# Editing a nanobody against an acyl carrier protein

The target was an acyl carrier protein from Actinomycetes, possibly a single domain of it.

Target sequence: MSRNEGNGDFDVNEEELRRSIASGDLEERKRLLQETIRTHAAALLSLSSIDEDSNFLELGLNSLSAIELTKNLMKITDMEIPLVTIVDHPTPAQLASHLAEEYDRASEGVTQ

Starting nanobody, numbered sequentially rather than by an antibody scheme: EVQLVESGGGLVQAGGSLRLSCVASGITIDGDYMAWYRQPPGNERDWVATIFDKYTLYADSVKGRFTVSRDNAKNTLYLQMNSLEPEDTATYYCWDADNKIWGQGTLVTVSS

The predicted pose of the binder on its target:
Amino acid sequence: MSRNEGNGDFDVNEEELRRSIASGDLEERKRLLQETIRTHAAALLSLSSIDEDSNFLELGLNSLSAIELTKNLMKITDMEIPLVTIVDHPTPAQLASHLAEEYDRASEGVTQ
Amino acid sequence: EVQLVESGGGLVQAGGSLRLSCVASGITIDGDYMAWYRQPPGNERDWVATIFDKYTLYADSVKGRFTVSRDNAKNTLYLQMNSLEPEDTATYYCWDADNKIWGQGTLVTVSS
């Protein structure tokens, strides 16, 4: 399980991002989430990149891809992210702003 | 002229390792959002890994086996590929999202 690869793989890569999202201020949280969303959405759409204002639904994101996107974001934020959130905020910028503000509200009692 | 040039591809047995390099010229890649993609024979280009700032993200199919890193002094992006499988056979491309430029690709063939 935690040989030299399992533990290092898990902690070094995505754990650093998770920690920075948790400890950052609102603007840093938005930025990190936006870049994460752009990466996964582009991958799911088979594109090399998408702009921060690109509408996923117009670019062809379907139900399966949207579920996969929420799964990736829940791993990074530990938030519940219902599928309707993607539909209501269909660009990286809109979705990142929404999730960053939700994160801030959810962590209000424990923020530094 | 701005270019990204990949190297390090070749033929390797399953279970083996390769390290790919992507050398940038005409730009400085420090801090850029960069990624590796791969195109298996007869298939579409798939996302492999992304680096931005100190953060890395990986496609599920390569997590734990591949590591993306960057050496700013050499202006080079790397992809260390371990525990290679025949399904990793593809042309690997370096992508710089900030400058919107692709490399020409380097072929990796993994034989069983």

All structures were predicted, and each effect came from comparing modelled interfaces rather than from measurement.

1. The binder received phenylalanine in place of Tyr33, a CDR1 residue that lay against target Glu35 and Thr39 and hydrogen-bonded to the latter. Predicted affinity fell, and the variant could not be placed reliably. A bulky ring may have fitted poorly here without its hydrogen bond.

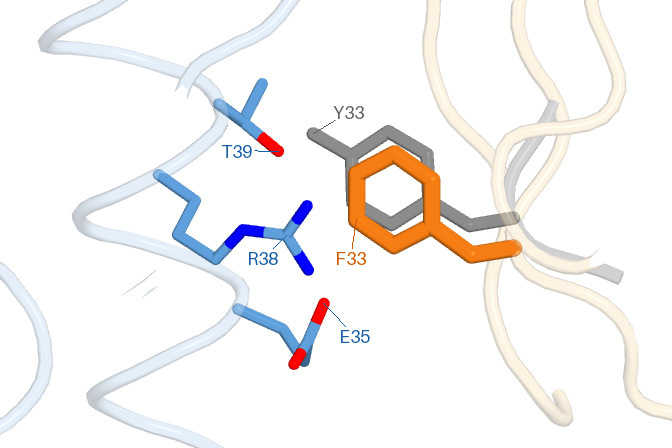
Phenylalanine in place of Tyr33 near target Glu35, Arg38 and Thr39, with the old side chain gray, the new one orange and target residues blue. Here and below, any dashes link polar atoms that lie close in one sampled model; only those that persist from model to model count as bonds in the text.

2. This trial put proline in place of Tyr55 and tryptophan in place of Tyr58 in CDR2, and phenylalanine in place of Trp95 in CDR3. Tyr55 had contacted target Glu16, Leu17, Ser20 and Leu32, Tyr58 had met Asn13, and Trp95 had hydrogen-bonded to the Ser48 backbone. The predicted loss was large, leaving the binding arrangement uncertain. Several contacts were probably disrupted together.

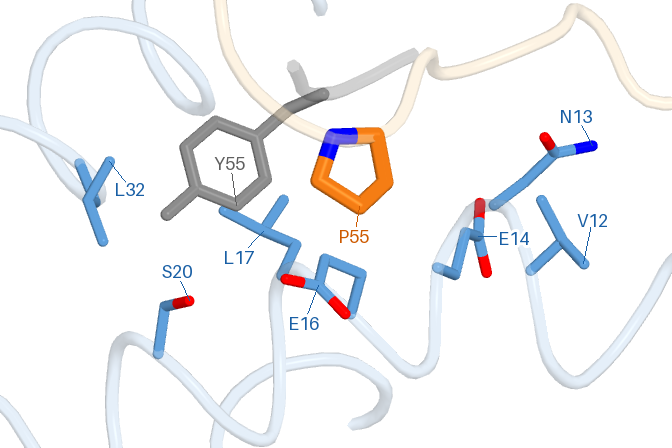
Proline in place of Tyr55, with target Glu16, Leu17, Ser20 and Leu32.

3. The binder took lysine in place of Tyr33 and glycine in place of Tyr55, residues that had hydrogen-bonded to target Thr39 and Ser20, respectively. It was expected to be a much weaker binder and had no dependable placement. Glycine presumably left the target's Leu17 and Leu32 uncovered, though lysine may also have contributed.

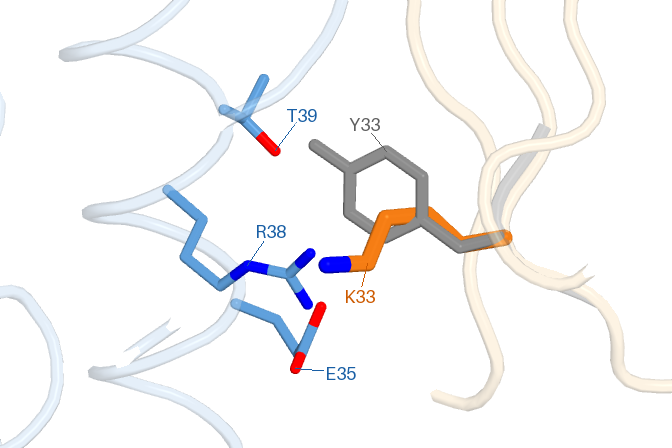
Lysine in place of Tyr33, with target Glu35, Arg38 and Thr39.

4. The edit was alanine in place of Leu57, which rested on target Thr36 and Thr39 from CDR2. Predicted affinity fell sharply, and no convincing complex emerged. A lone methyl group was probably too short to fill the space against these threonines.

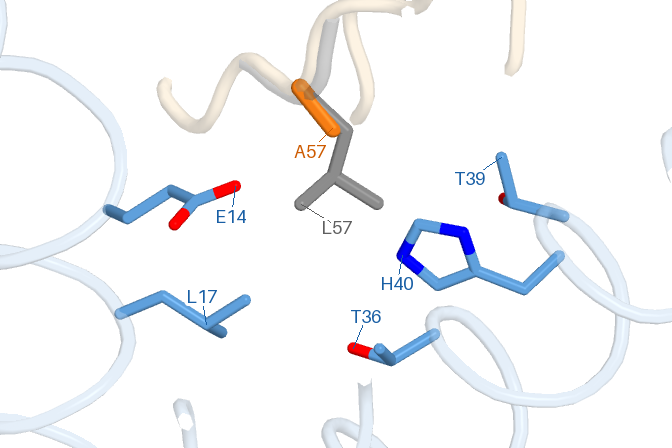
Alanine in place of Leu57, with target Thr36, Thr39 and His40.

5. Valine went in place of Tyr33, the binder's contact with target Glu35 and Thr39. The result was a predicted gain, and this became the parent sequence. Val33 kept the Glu35 contact and gave up Thr39, while binder Leu57 newly reached target Glu14. The hydrogen bond was therefore dispensable, and a compact side chain may have let the surfaces settle together.

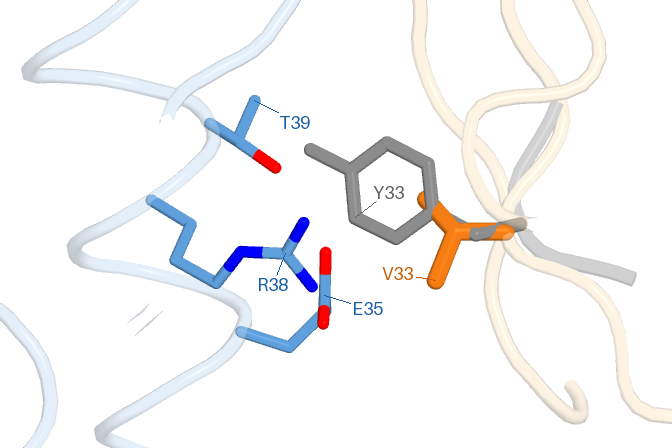
Valine in place of Tyr33, with target Glu35, Arg38 and Thr39.

6. CDR2 received serine in place of Asp53 and leucine in place of Thr56. Asp53 had formed a salt bridge with target Arg31, while Thr56 only grazed Asn13 and Glu14. The pair was predicted to be very harmful, with no trustworthy structure of the complex. Losing the charge pairing was a plausible cause, although neither edit was tried alone.

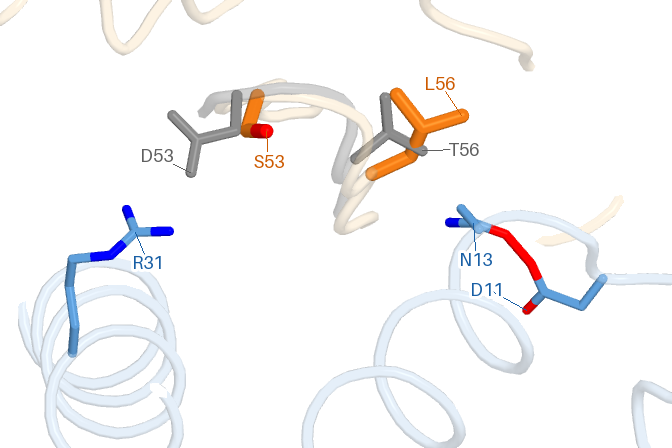
Leucine in place of Thr56 and serine in place of Asp53, with target Asp11, Asn13 and Arg31.

7. This trial placed tyrosine in place of Thr50, a CDR2 residue lying against target Thr39. A large predicted loss followed, and the binder's position became unclear. The ring was probably too big for a spot that threonine already filled.

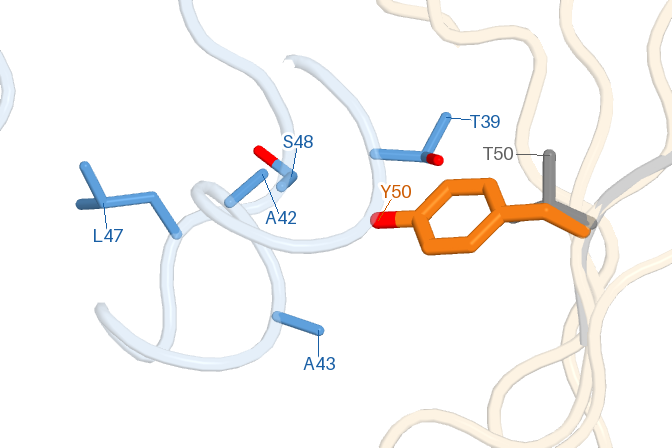
Tyrosine in place of Thr50, with target Thr39, Ala42 and Ala43.

8. CDR3 took aspartate in place of Ala97, which had no lasting target contact, and tyrosine in place of Lys100, which brushed target Ser49 and Asp51. Predicted affinity rose greatly, and both edits entered the parent sequence. Asp97 formed a salt bridge with target Arg38 and a hydrogen bond to Ser49, whereas Tyr100 only skimmed Ser49. These contacts suggested that aspartate mattered more, though its effect was not isolated.

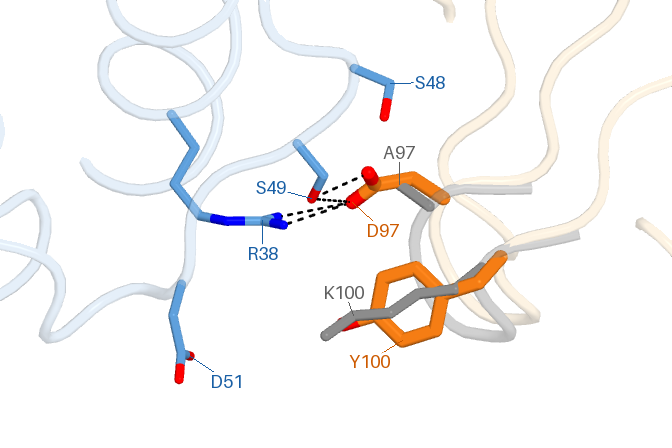
Aspartate in place of Ala97 and tyrosine in place of Lys100, with target Arg38, Ser49 and Asp51.

9. The edits were leucine in place of Asp53, methionine in place of Leu57 and tyrosine in place of Trp95. The old residues had engaged target Arg31, the Thr36 and Thr39 pair, and Ser48, respectively. The variant was expected to be a far weaker binder, and its placement was unreliable. Removing a salt bridge while reshaping two packed side chains probably cost too much.

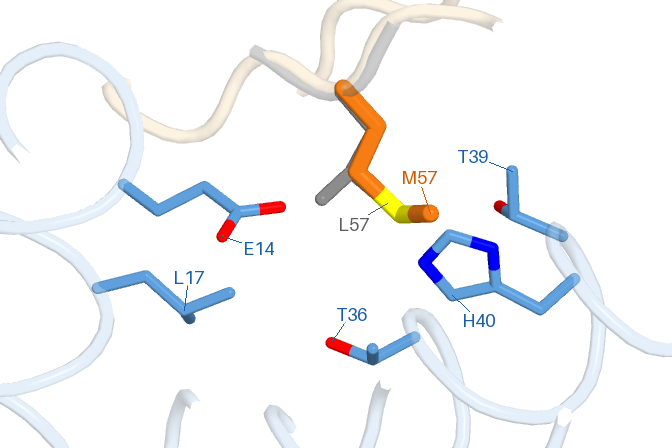
Methionine in place of Leu57, with target Thr36, Thr39 and His40.

10. The binder received phenylalanine in place of Leu57, its contact with target Thr36 and Thr39. This was predicted to be very harmful and left the complex poorly defined. Since alanine had also fared badly, the site seemed to require leucine's size and shape as well as its hydrophobicity.

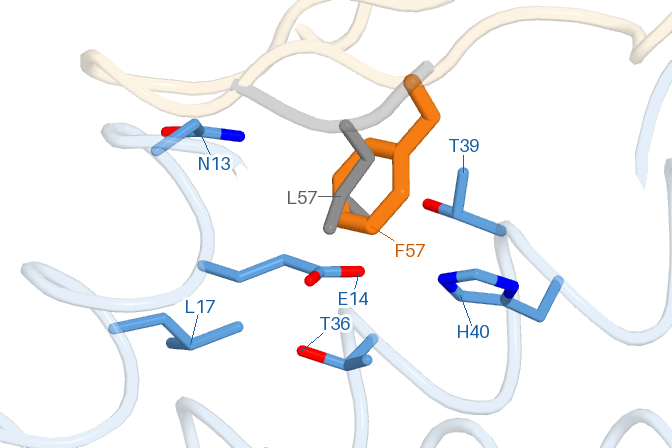
Phenylalanine in place of Leu57, with target Leu17, Thr36 and Thr39.

11. CDR2 took leucine in place of Phe52, tryptophan in place of Tyr55 and isoleucine in place of Leu57. Phe52 had leaned on target Glu35, Tyr55 on the patch around Leu17, and Leu57 on Thr36 and Thr39. Predicted affinity dropped steeply, with no credible binding arrangement. Even chemically similar replacements, taken together, apparently spoiled the fit.

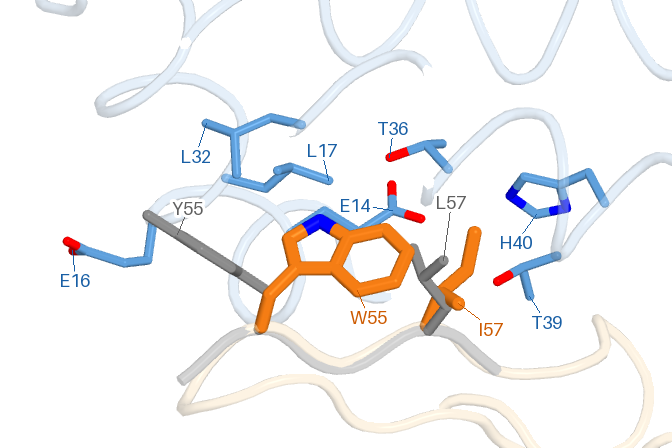
Tryptophan in place of Tyr55 and isoleucine in place of Leu57, with target Leu17, Leu32, Thr36 and Thr39.

12. This trial put serine in place of Asp97, which bonded to target Arg38 and Ser49, and isoleucine in place of Tyr100, which lightly touched Ser49. The outcome was a predicted loss. Ser97 made only glancing contact with Ser49, and Ile100 had no steady partner. The missing salt bridge was the likeliest explanation.

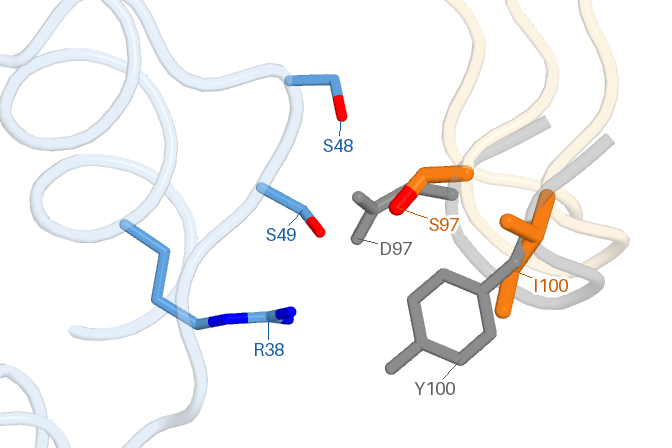
Serine in place of Asp97 and isoleucine in place of Tyr100, with target Arg38, Ser48 and Ser49.

13. The binder took valine in place of Thr50, aspartate in place of Tyr55 and proline in place of Tyr58. These had touched target Thr39, the Leu17 patch and, faintly, Asn13. The predicted loss was large, and no reliable placement was found. Aspartate may have been ill-suited beside the target's leucines and acidic Glu16, but the edits could not be separated.

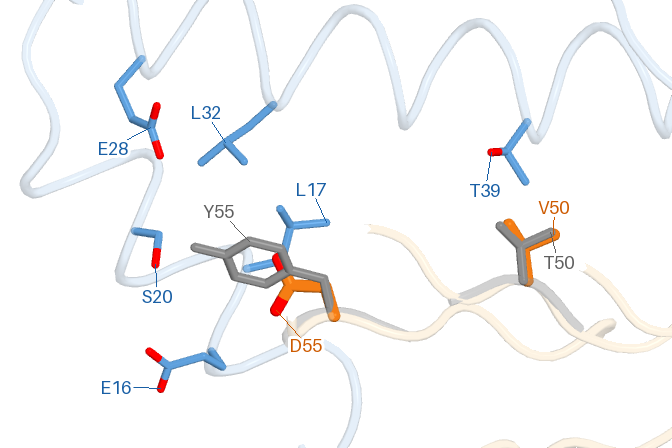
Aspartate in place of Tyr55 and valine in place of Thr50, with target Glu16, Leu17, Leu32 and Thr39.

14. CDR2 received lysine in place of Asp53, histidine in place of Thr56 and tryptophan in place of Leu57. Asp53 had paired with target Arg31, Thr56 had brushed Asn13 and Glu14, and Leu57 had covered Thr36 and Thr39. A much weaker binder was expected, with its position in doubt. Lysine probably repelled Arg31, and tryptophan may have crowded the threonines.

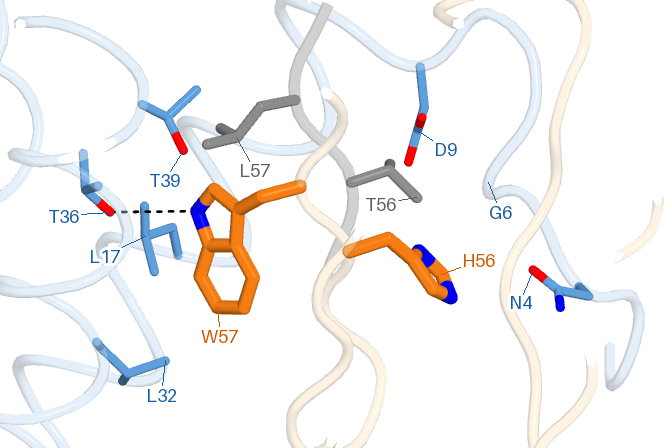
Tryptophan in place of Leu57 and histidine in place of Thr56, with target Leu17, Leu32, Thr36 and Thr39.

15. The edits were proline in place of Val33, tyrosine in place of Asp53 and phenylalanine in place of Leu57, at the contacts with target Glu35, Arg31 and the two threonines. Predicted affinity fell heavily, and the complex was left uncertain. Phe57 alone had already caused a large predicted loss, so little could be inferred about the other edits.

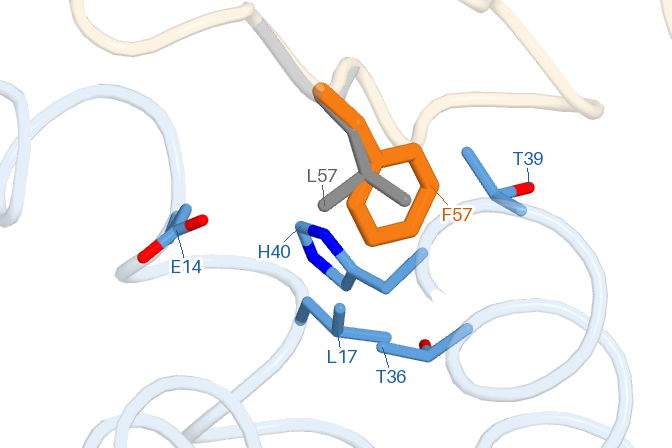
Phenylalanine in place of Leu57, with target Thr36, Thr39 and His40.

16. The binder took alanine in place of Thr50, which met target Thr39, and tyrosine in place of Trp95, which lay on Ser48 and bonded to its backbone. Together they were predicted to be very harmful, yielding no dependable structure. Alanine may have left a gap, and tyrosine may have been unable to reproduce tryptophan's hydrogen bond.

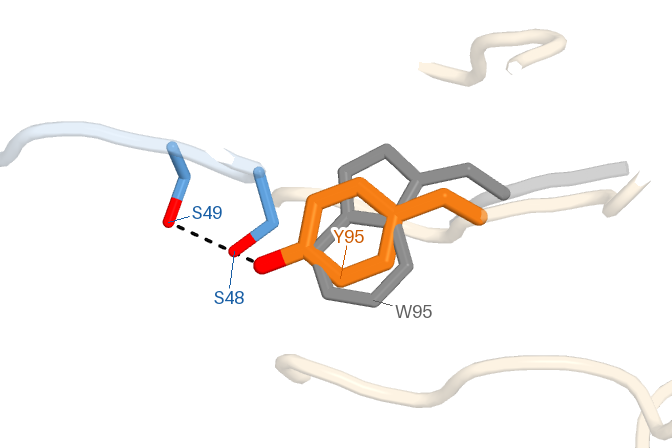
Tyrosine in place of Trp95, with target Ser48 and Ser49.

17. This trial put arginine in place of Tyr55, which covered target Leu17 and Leu32, and tyrosine in place of Thr56, which grazed Asn13 and Glu14. A large predicted loss resulted, without a clear binding arrangement. Despite the nearby target Glu16, a flexible, charged side chain probably substituted poorly for the ring, although Tyr56 could also have interfered.

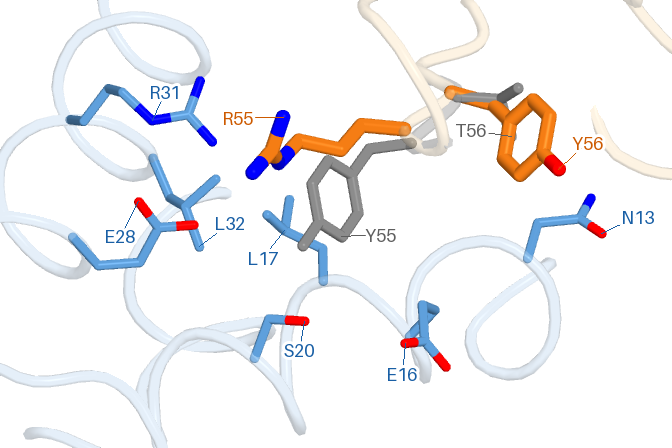
Arginine in place of Tyr55 and tyrosine in place of Thr56, with target Glu16, Leu17, Ser20 and Leu32.

18. The binder received asparagine in place of Gly31 in CDR1, histidine in place of Tyr58 and lysine in place of Tyr100. Gly31 had no steady partner, and the tyrosines only skimmed target Asn13 and Ser49, respectively. The variant was expected to be a stronger binder and became the parent sequence. Asn31 made no lasting contact, His58 brushed target Glu14, and the restored Lys100 hydrogen-bonded to Ser49, though near the like-charged Arg38. Binder Asp60 also gained a salt bridge with target Lys75. The new polar contacts may have helped, but no single edit could be credited.

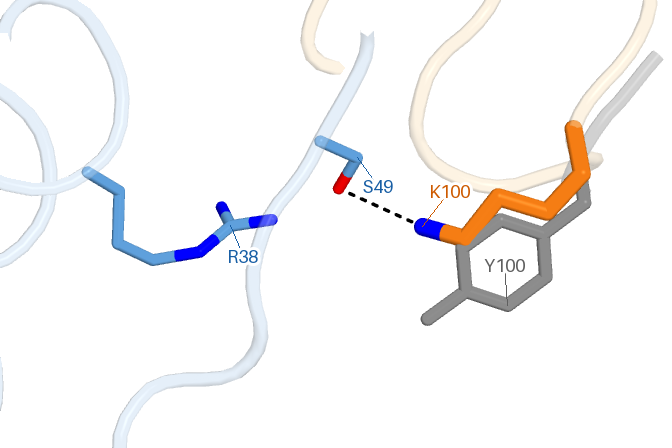
Lysine in place of Tyr100, with target Arg38 and Ser49.

The best design came from trial 18 and was expected to be a far stronger binder than the start. It carried Asn31, Val33, His58 and Asp97, and its interface was predicted with confidence.

Final sequence: EVQLVESGGGLVQAGGSLRLSCVASGITIDNDVMAWYRQPPGNERDWVATIFDKYTLHADSVKGRFTVSRDNAKNTLYLQMNSLEPEDTATYYCWDDDNKIWGQGTLVTVSS

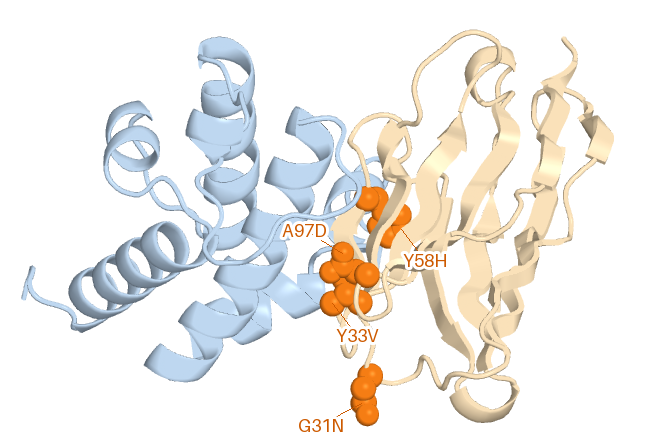
The whole final complex, with the target pale blue, the binder pale orange and side chains that differ from the start as orange spheres.

Against this target's helices, the predictions favored closely fitted side chains: binder Leu57 on Thr36 and Thr39, Thr50 on Thr39, and compact Val33 beside Glu35. They also favored keeping aromatic Tyr55 over the target's Leu17 and Leu32, and Trp95 against the loop at Ser48, although these two were only changed alongside other edits. Binder Phe52 on target Glu35 and the framework's Tyr37, Trp47 and Trp102 supplied further packing.

The favored designs also paired opposite charges, with binder Asp53 and Asp97 facing target Arg31 and Arg38, Lys54 and Lys63 facing Glu16 and Glu14, and Asp60 facing Lys75. The predictions argued against shrinking or enlarging Leu57, placing a large ring at binder position 50 or phenylalanine at 33, and giving up the aspartates that met the target's arginines.